Our target is a phospholipid transport system transporter-binding protein from an unclassified Candidatus Kentron, and the sequence here may be just one domain of it.

The target sequence: MTETVANADLRAAGQGKFSLSGELTFASVPYLWRKGKYPFPDADRVALDLGEVTHSDSAGLALMLEWLRQSRIRSAALEFRNVPKQMLSLARTAGIDSLLRPSEPRINHPPMRKS

Our starting minibinder, 65 residues long: LKVKLDPNDEPWERYAKAFEIAKQTKGDPKLKRKYLRLYQKTYPGQPLDEIVLKAFGLPPSALYQ

Predicted complex (target, then binder):
């Protein structure tokens, strides 16, 4: 059985929303990178849904953070949604889990501190 | 250390290798500093950014110094 593992796939879901699926690894990330080094439109906000990502290694993390870096250069808000727990755990080990969380904080929502 | 830095690495590969260096040098700050310098030397057009600083466990204040 040659490499038949499902490739990672990036799909547009309309209105600046994208969905990423499959495995994000050293085997699949080069294919995503070749499709476009920053595949998102020139928009102020981009939402990337990771809920169908089944597995990630360091290459998958690196690609997400590279896209985040590029979004910041473009003054775009790239938001990661539905990040799998496996991916968050891997990111925590690498010290960069805070960079994958959406701009709306889930762990600590510090509303107004006036009370 | 089982990480080979290549000046022709793509940007995502550079981050992936930074994460691996940080992991493999955990608990050895002298070696971590040595490989951080090698990282910077290998990728001279890429300044330390928040991502690399976090991977190497450096404080955010390092961006201003």
């Amino acid at each position: 059985m040659t490499e038949t593992v499902a490739n990672a796939d990036l799909r547009a879901a309309g209105q600046g929303k994208f969905s990423l699926s499959g495995e994000l690894t050293f085997a699949s990330v080069p294919y995503l990178w070749r499709k476009g080094k920053y595949p998102f439109p020139d928009a102020d906000r981009v939402a990337l849904d990771l809920g169908e990502v089944t597995h990630s290694d360091s290459a998958g993390l690196a690609l997400m953070l590279e896209w985040l870096r590029q979004s910041r250069i473009r003054s775009a808000a790239l938001e990661f949604r539905n990040v799998p727990k496996q991916m968050l755990s891997l990111a925590r080990t690498a010290g960069i889990d805070s960079l994958l969380r959406p701009s709306e904080p889930r762990i600590n929502h510090p509303p107004m501190r006036k009370s | 250390l089982k990480v080979k830095l290549d000046p022709n690495d793509e940007p995502w590969e550079r981050y992936a290798k930074a994460f691996e260096i940080a992991k493999q040098t955990k608990g050895d700050p002298k070696l971590k500093r040595k490989y951080l310098r090698l990282y910077q030397k290998t990728y001279p057009g890429q300044p330390l950014d928040e991502i690399v600083l976090k991977a190497f466990g450096l404080p955010p204040s390092a961006l201003y110094q």

The site is mostly helical. It runs from the target's F26, V29, P30 and W33, across a stretch from S58 to R72, to a patch around A94, I96 and L99. The binder lays its first helix across this surface, with further contacts from loops and its third helix. Every structure and outcome we discuss is computed, and none is measured. Substitutions are always in the binder, and each is made on the best design so far.

## Design 1: L48P

We begin with L48P, in a loop where the leucine has no steady contact with the target. The predicted effect on binding: probable improvement. Proline makes no steady contact either, so the interface doesn't explain the gain, though a stiffer loop might. We carry P48 forward.

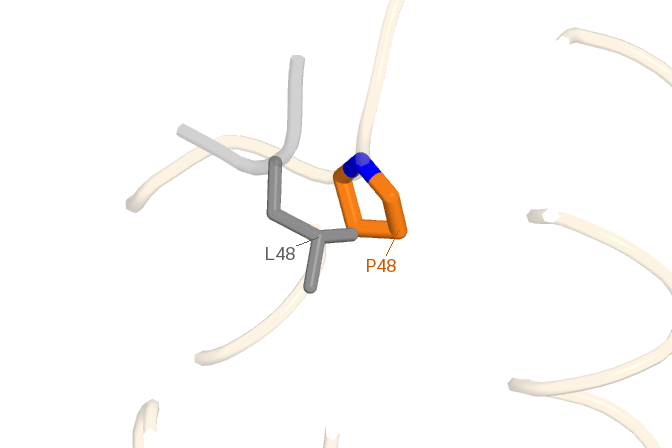
L48P has no target residue near enough to draw; in these close-ups the old side chain is gray, the new one orange and the target's residues blue. The close-ups each come from a single predicted structure, whose polar contacts are dashed; some don't hold up in repeat predictions, and the text doesn't count them.

## Design 2: Y15K

In the first helix, Y15 rests against the target's A62, L65 and E66. It would seem that Y15K leaves predicted affinity lower. Lysine keeps A62 and L65 and forms a salt bridge with E66, but it brings a positive charge close to R69, and the binder's E50 loses its bridge to R72. Repulsion may outweigh the new pairing. Tyrosine stays.

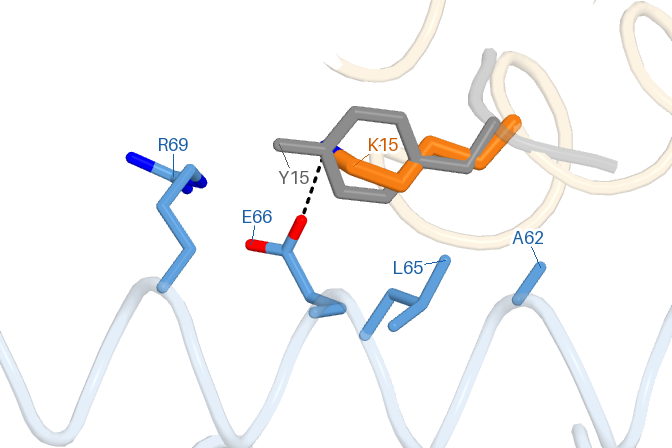
Y15K beside the target's A62, L65, E66 and R69.

## Design 3: E20I/K54P

E20, in the first helix, hydrogen-bonds to the target's S58, while K54, in the third, lies against I96 and L99. Predicted affinity after E20I/K54P: improved. Isoleucine meets both S58 and F26, and proline settles against G95 and I96. Trading charges for nonpolar side chains plausibly suits these greasy patches, but we can't divide the credit. Both go forward.

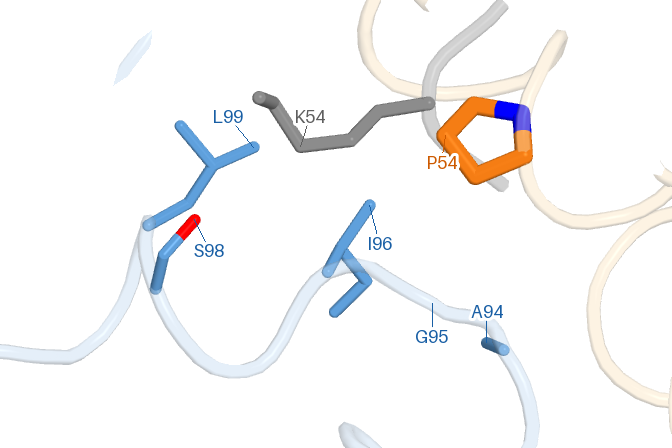
K54P with the target's A94, G95, I96, S98 and L99.

## Design 4: W12E/E50N/I51L

W12 spreads over the target's F26, V29, P30, W33, A59 and A62. In a loop, E50 pairs with R72 and I51 touches L65. The short version for W12E/E50N/I51L: far worse predicted binding, with no reliable placement of the binder. Replacing a broad aromatic ring with a charge is the obvious suspect, though it isn't tested alone. We keep none of these.

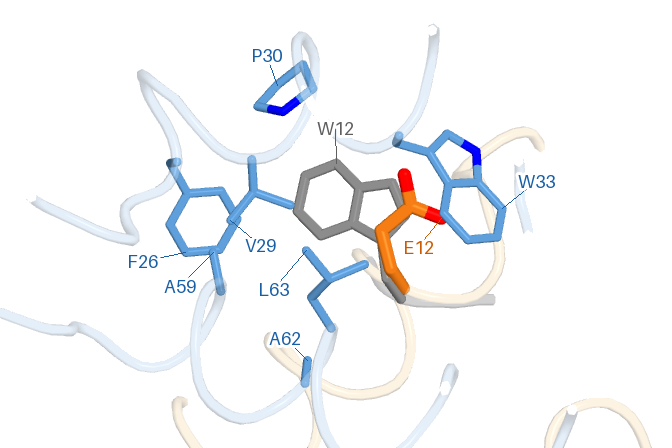
W12E, laid onto the earlier design's pose, among the target's F26, V29, P30, W33 and A59.

## Design 5: E50Y

Now E50Y changes only the glutamate that pairs with the target's R72. In the model, it is a probable wash. Tyrosine gives up the salt bridge and reaches L99, while the binder's Y15 gains a hydrogen bond to R69. The gains and losses may simply cancel, and E50 stays for now.

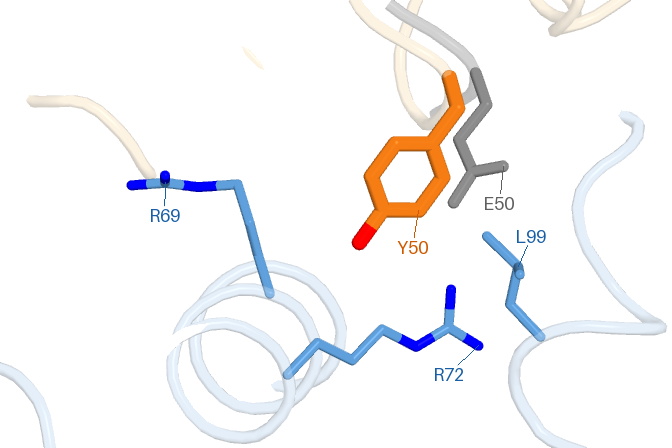
E50Y near the target's R69, R72 and L99.

## Design 6: Q46S

Q46 is a loop residue with no steady target contact. It would seem that Q46S leaves predicted affinity far lower. Serine doesn't engage the target either, yet the binder's W12 loses A62 and its A16 loses A59. The effect may travel through the fold, but the contacts don't explain its size. We keep glutamine.

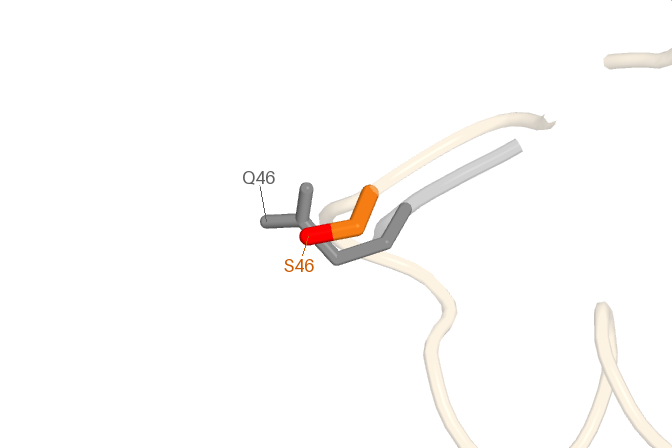
Q46S, with no target residue close enough to show.

## Design 7: A16F

A16, in the first helix, sits against the target's F26, S58 and A59. Predicted affinity after A16F: sharply reduced, and the model no longer settles on a bound arrangement. A phenyl ring probably can't fit where a methyl group already meets the target. Alanine stays.

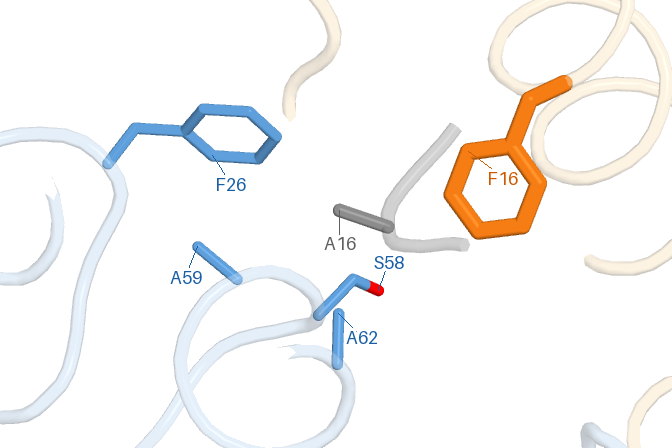
A16F, laid onto the earlier design's pose, with the target's F26, S58, A59 and A62.

## Design 8: I51W

Back in the loop, I51 touches the target's L65. The short version for I51W: binding is expected to be much worse. Tryptophan reaches L65, R69 and L99, but the binder's K23 loses T93 and its P54 loses I96. The bulky ring may gain its own contacts by displacing others, so we keep isoleucine.

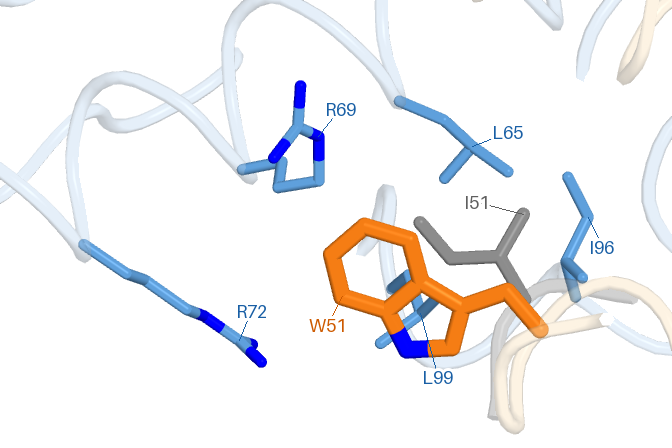
I51W among the target's L65, R69, R72, I96 and L99.

## Design 9: P11L/I20Q/A22L

These substitutions all fall in the first helix. P11 leans on the target's W33, I20 covers F26 and S58, and A22 just grazes T93 and A94. P11L/I20Q/A22L is a large predicted impairment, with no trustworthy complex to inspect. Lost nonpolar contact at 20 or crowding at 11 or 22 could each contribute. All are dropped.

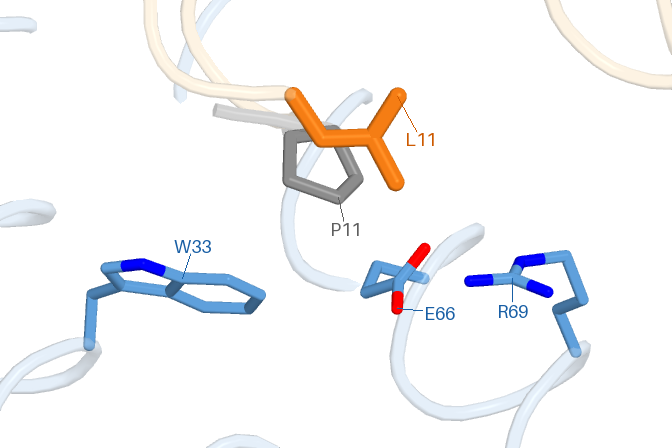
P11L with the target's W33, E66 and R69.

## Design 10: W12V/A16S/F19Y

W12 covers the target's patch around W33, A16 sits by F26, and F19 nestles among L61, A62, L65, A94 and I96. It would seem that W12V/A16S/F19Y leaves predicted affinity far lower, and the binder finds no dependable position. Shrinking the tryptophan and adding hydroxyls to largely nonpolar contacts could both be costly, but we can't separate them. We keep the originals.

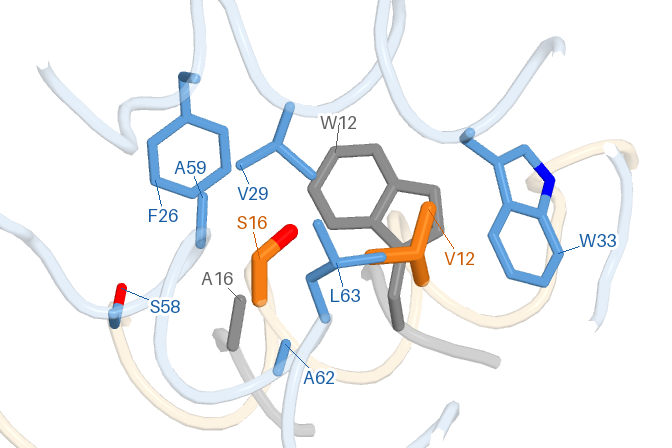
W12V and A16S near the target's F26, V29, W33, S58 and A59.

## Design 11: A55Q

In the third helix, A55 makes a backbone-to-backbone hydrogen bond with the target's A94. Predicted affinity after A55Q: greatly reduced. Glutamine still bonds to the backbone of A94, but contacts shift elsewhere: the binder's F19 loses I96, K23 loses T93, and E50 loses R72. A longer side chain may disturb this close approach. Alanine stays.

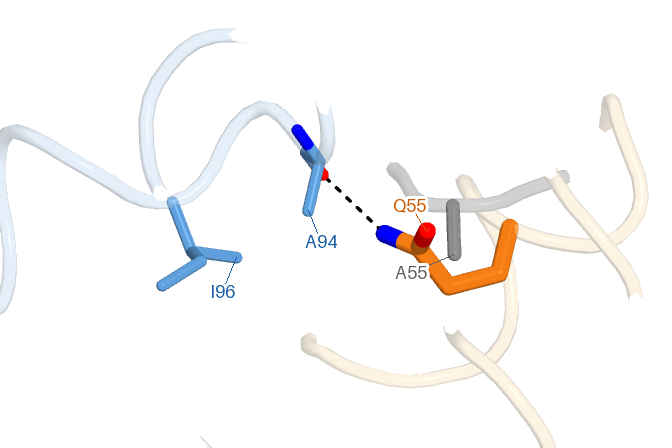
A55Q beside the target's A94 and I96.

## Design 12: Y15L/P48L/E50Y

At this point Y15 touches the target's A62 and E66, P48 has no steady partner, and E50 pairs with R72. The short version for Y15L/P48L/E50Y: likely better binding, as computed. L15 adds L65, Y50 lies against R72 and L99, and the restored L48 remains out of contact. The target's R69 also gains a salt bridge from the binder's D49 and a contact from I51.

E50Y alone was a wash and undoing L48P seems an unlikely help, so Y15L is a tempting explanation, but the substitutions may work together. All three go forward.

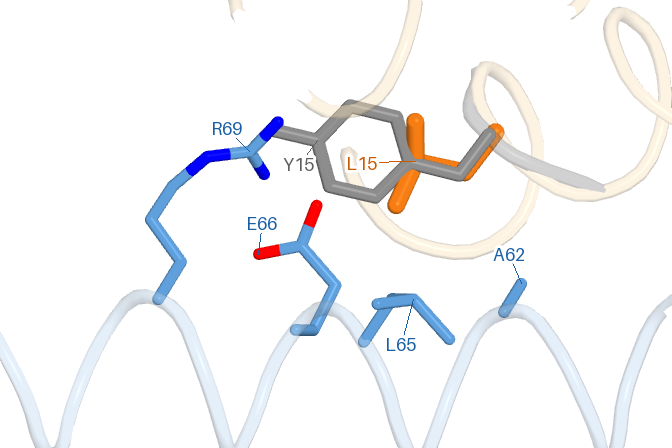
Y15L with the target's A62, L65, E66 and R69.

## Design 13: L15H

L15 now rests against the target's A62, L65 and E66. For L15H, the model points to a probable impairment. Histidine only brushes A62 and E66, and the binder's A22 loses A94. Together with the lysine result, this suggests the spot prefers a more hydrophobic side chain. We keep leucine.

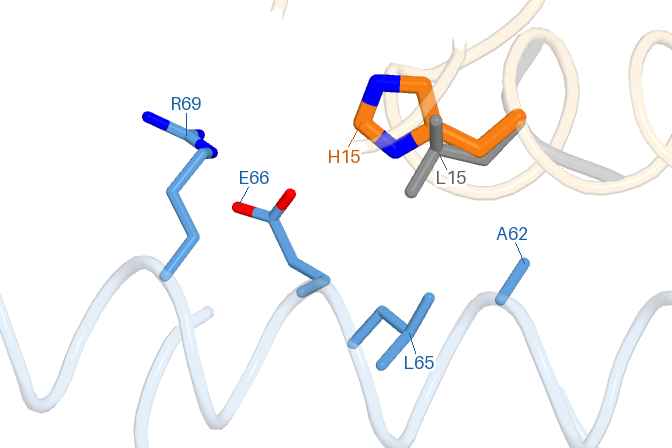
L15H by the target's A62, L65, E66 and R69.

## Design 14: E10L

E10, in the loop just before the first helix, now makes only glancing contact with the target's W33. It would seem that E10L leaves predicted affinity higher. Leucine's contact is just as faint, so the reason is unclear, although removing a charge near the target's E66 region could help. L10 joins the best design so far.

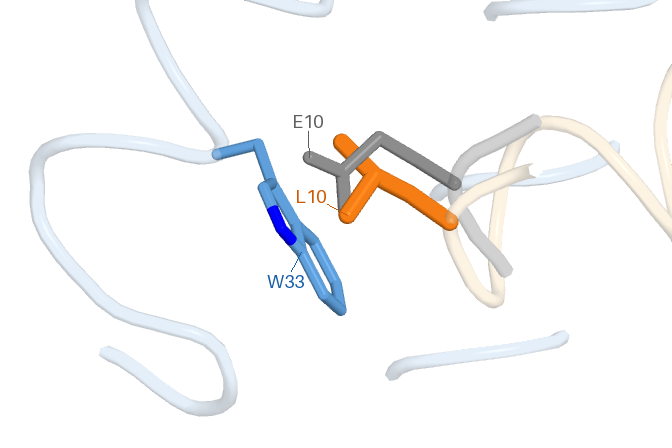
E10L next to the target's W33.

## Design 15: P54V

P54 sits against the target's G95 and I96. Predicted affinity after P54V: much reduced, with no convincing bound structure. Being nonpolar is evidently not enough. Lysine was accommodated here earlier, so the trouble may be valine's branching close to the backbone, as well as the loss of proline's rigidity. Proline stays.

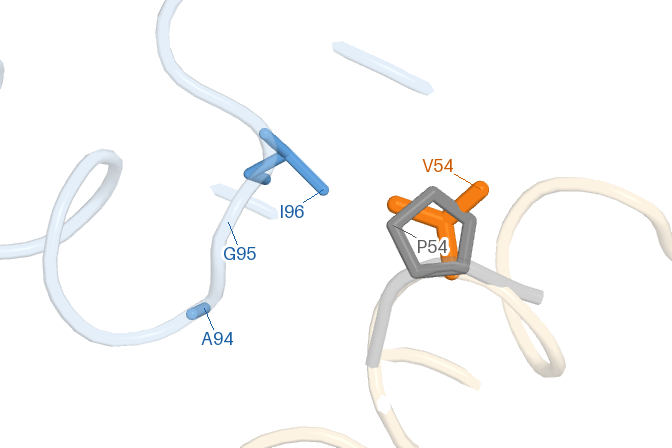
P54V with the target's A94, G95 and I96.

## Design 16: A16V

In the best design so far, A16 touches the target's F26. The short version for A16V: far weaker binding in the model. Valine reaches F26 and A59, but the binder's I20 loses F26 and S58, and L15 loses R69. As with phenylalanine, extra bulk seems to keep the helix from seating properly. We keep alanine.

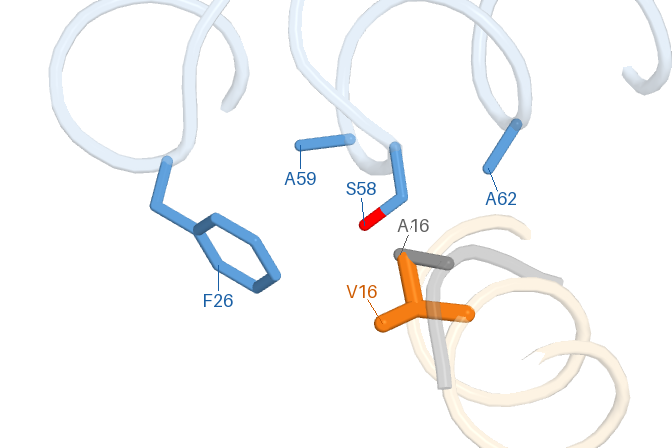
A16V among the target's F26, S58, A59 and A62.

## Design 17: A16Y/I51T/P54Y

A16 touches the target's F26, I51 meets L65 and R69, and P54 lies against G95 and I96. A16Y/I51T/P54Y is a severe predicted impairment, and the binder's placement becomes uncertain. Tyrosine at 16 would fit the crowding we've inferred there, but the other substitutions may contribute too. None is kept.

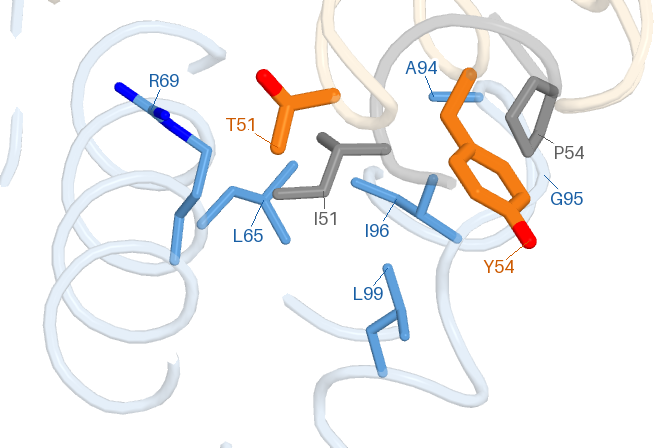
P54Y and I51T near the target's L65, R69, G95, I96 and L99.

## What the target wants

The best overall is design 14, which differs from the start by E10L/Y15L/E20I/E50Y/K54P. Its modelled interface is confident, and it is predicted to bind far better than the starting design.

Its sequence: LKVKLDPNDLPWERLAKAFIIAKQTKGDPKLKRKYLRLYQKTYPGQPLDYIVLPAFGLPPSALYQ

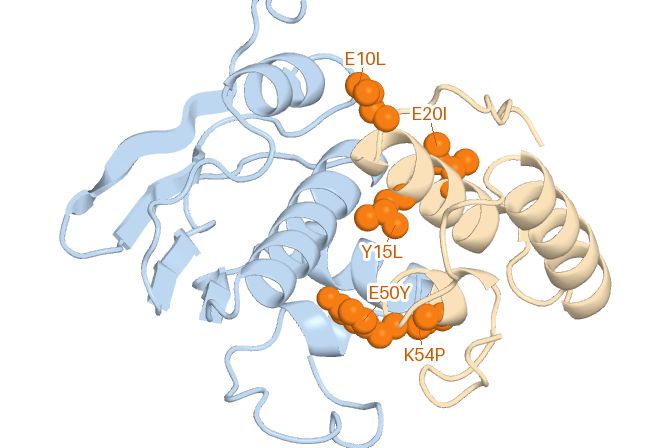
The final complex, with the target pale blue, the binder pale orange, and side chains that differ from the start as orange spheres.

The predictions favor a mostly nonpolar face on the binder's first helix. That means a broad aromatic W12 over the target's F26, V29, P30 and W33, and F19 among L61, L65, A94 and I96, although neither is changed in isolation. Between them, position 16 should stay as small as alanine. Leucine suits position 15, against A62 and L65, and isoleucine suits 20, against F26 and S58, though both arrive with other substitutions.

Further along, the favored design sets D49 against the target's R69, Y50 against R72 and L99, and a moderately sized I51 against L65. A compact P54 and A55 allow a close approach to A94, G95 and I96. At the margins, the predictions prefer L10 and Q46, for reasons the contacts don't reveal.

They argue against lysine or histidine at 15, valine at 54, and extra bulk at 16, 51 or 55, where a larger side chain can gain contacts of its own while costing others across the interface.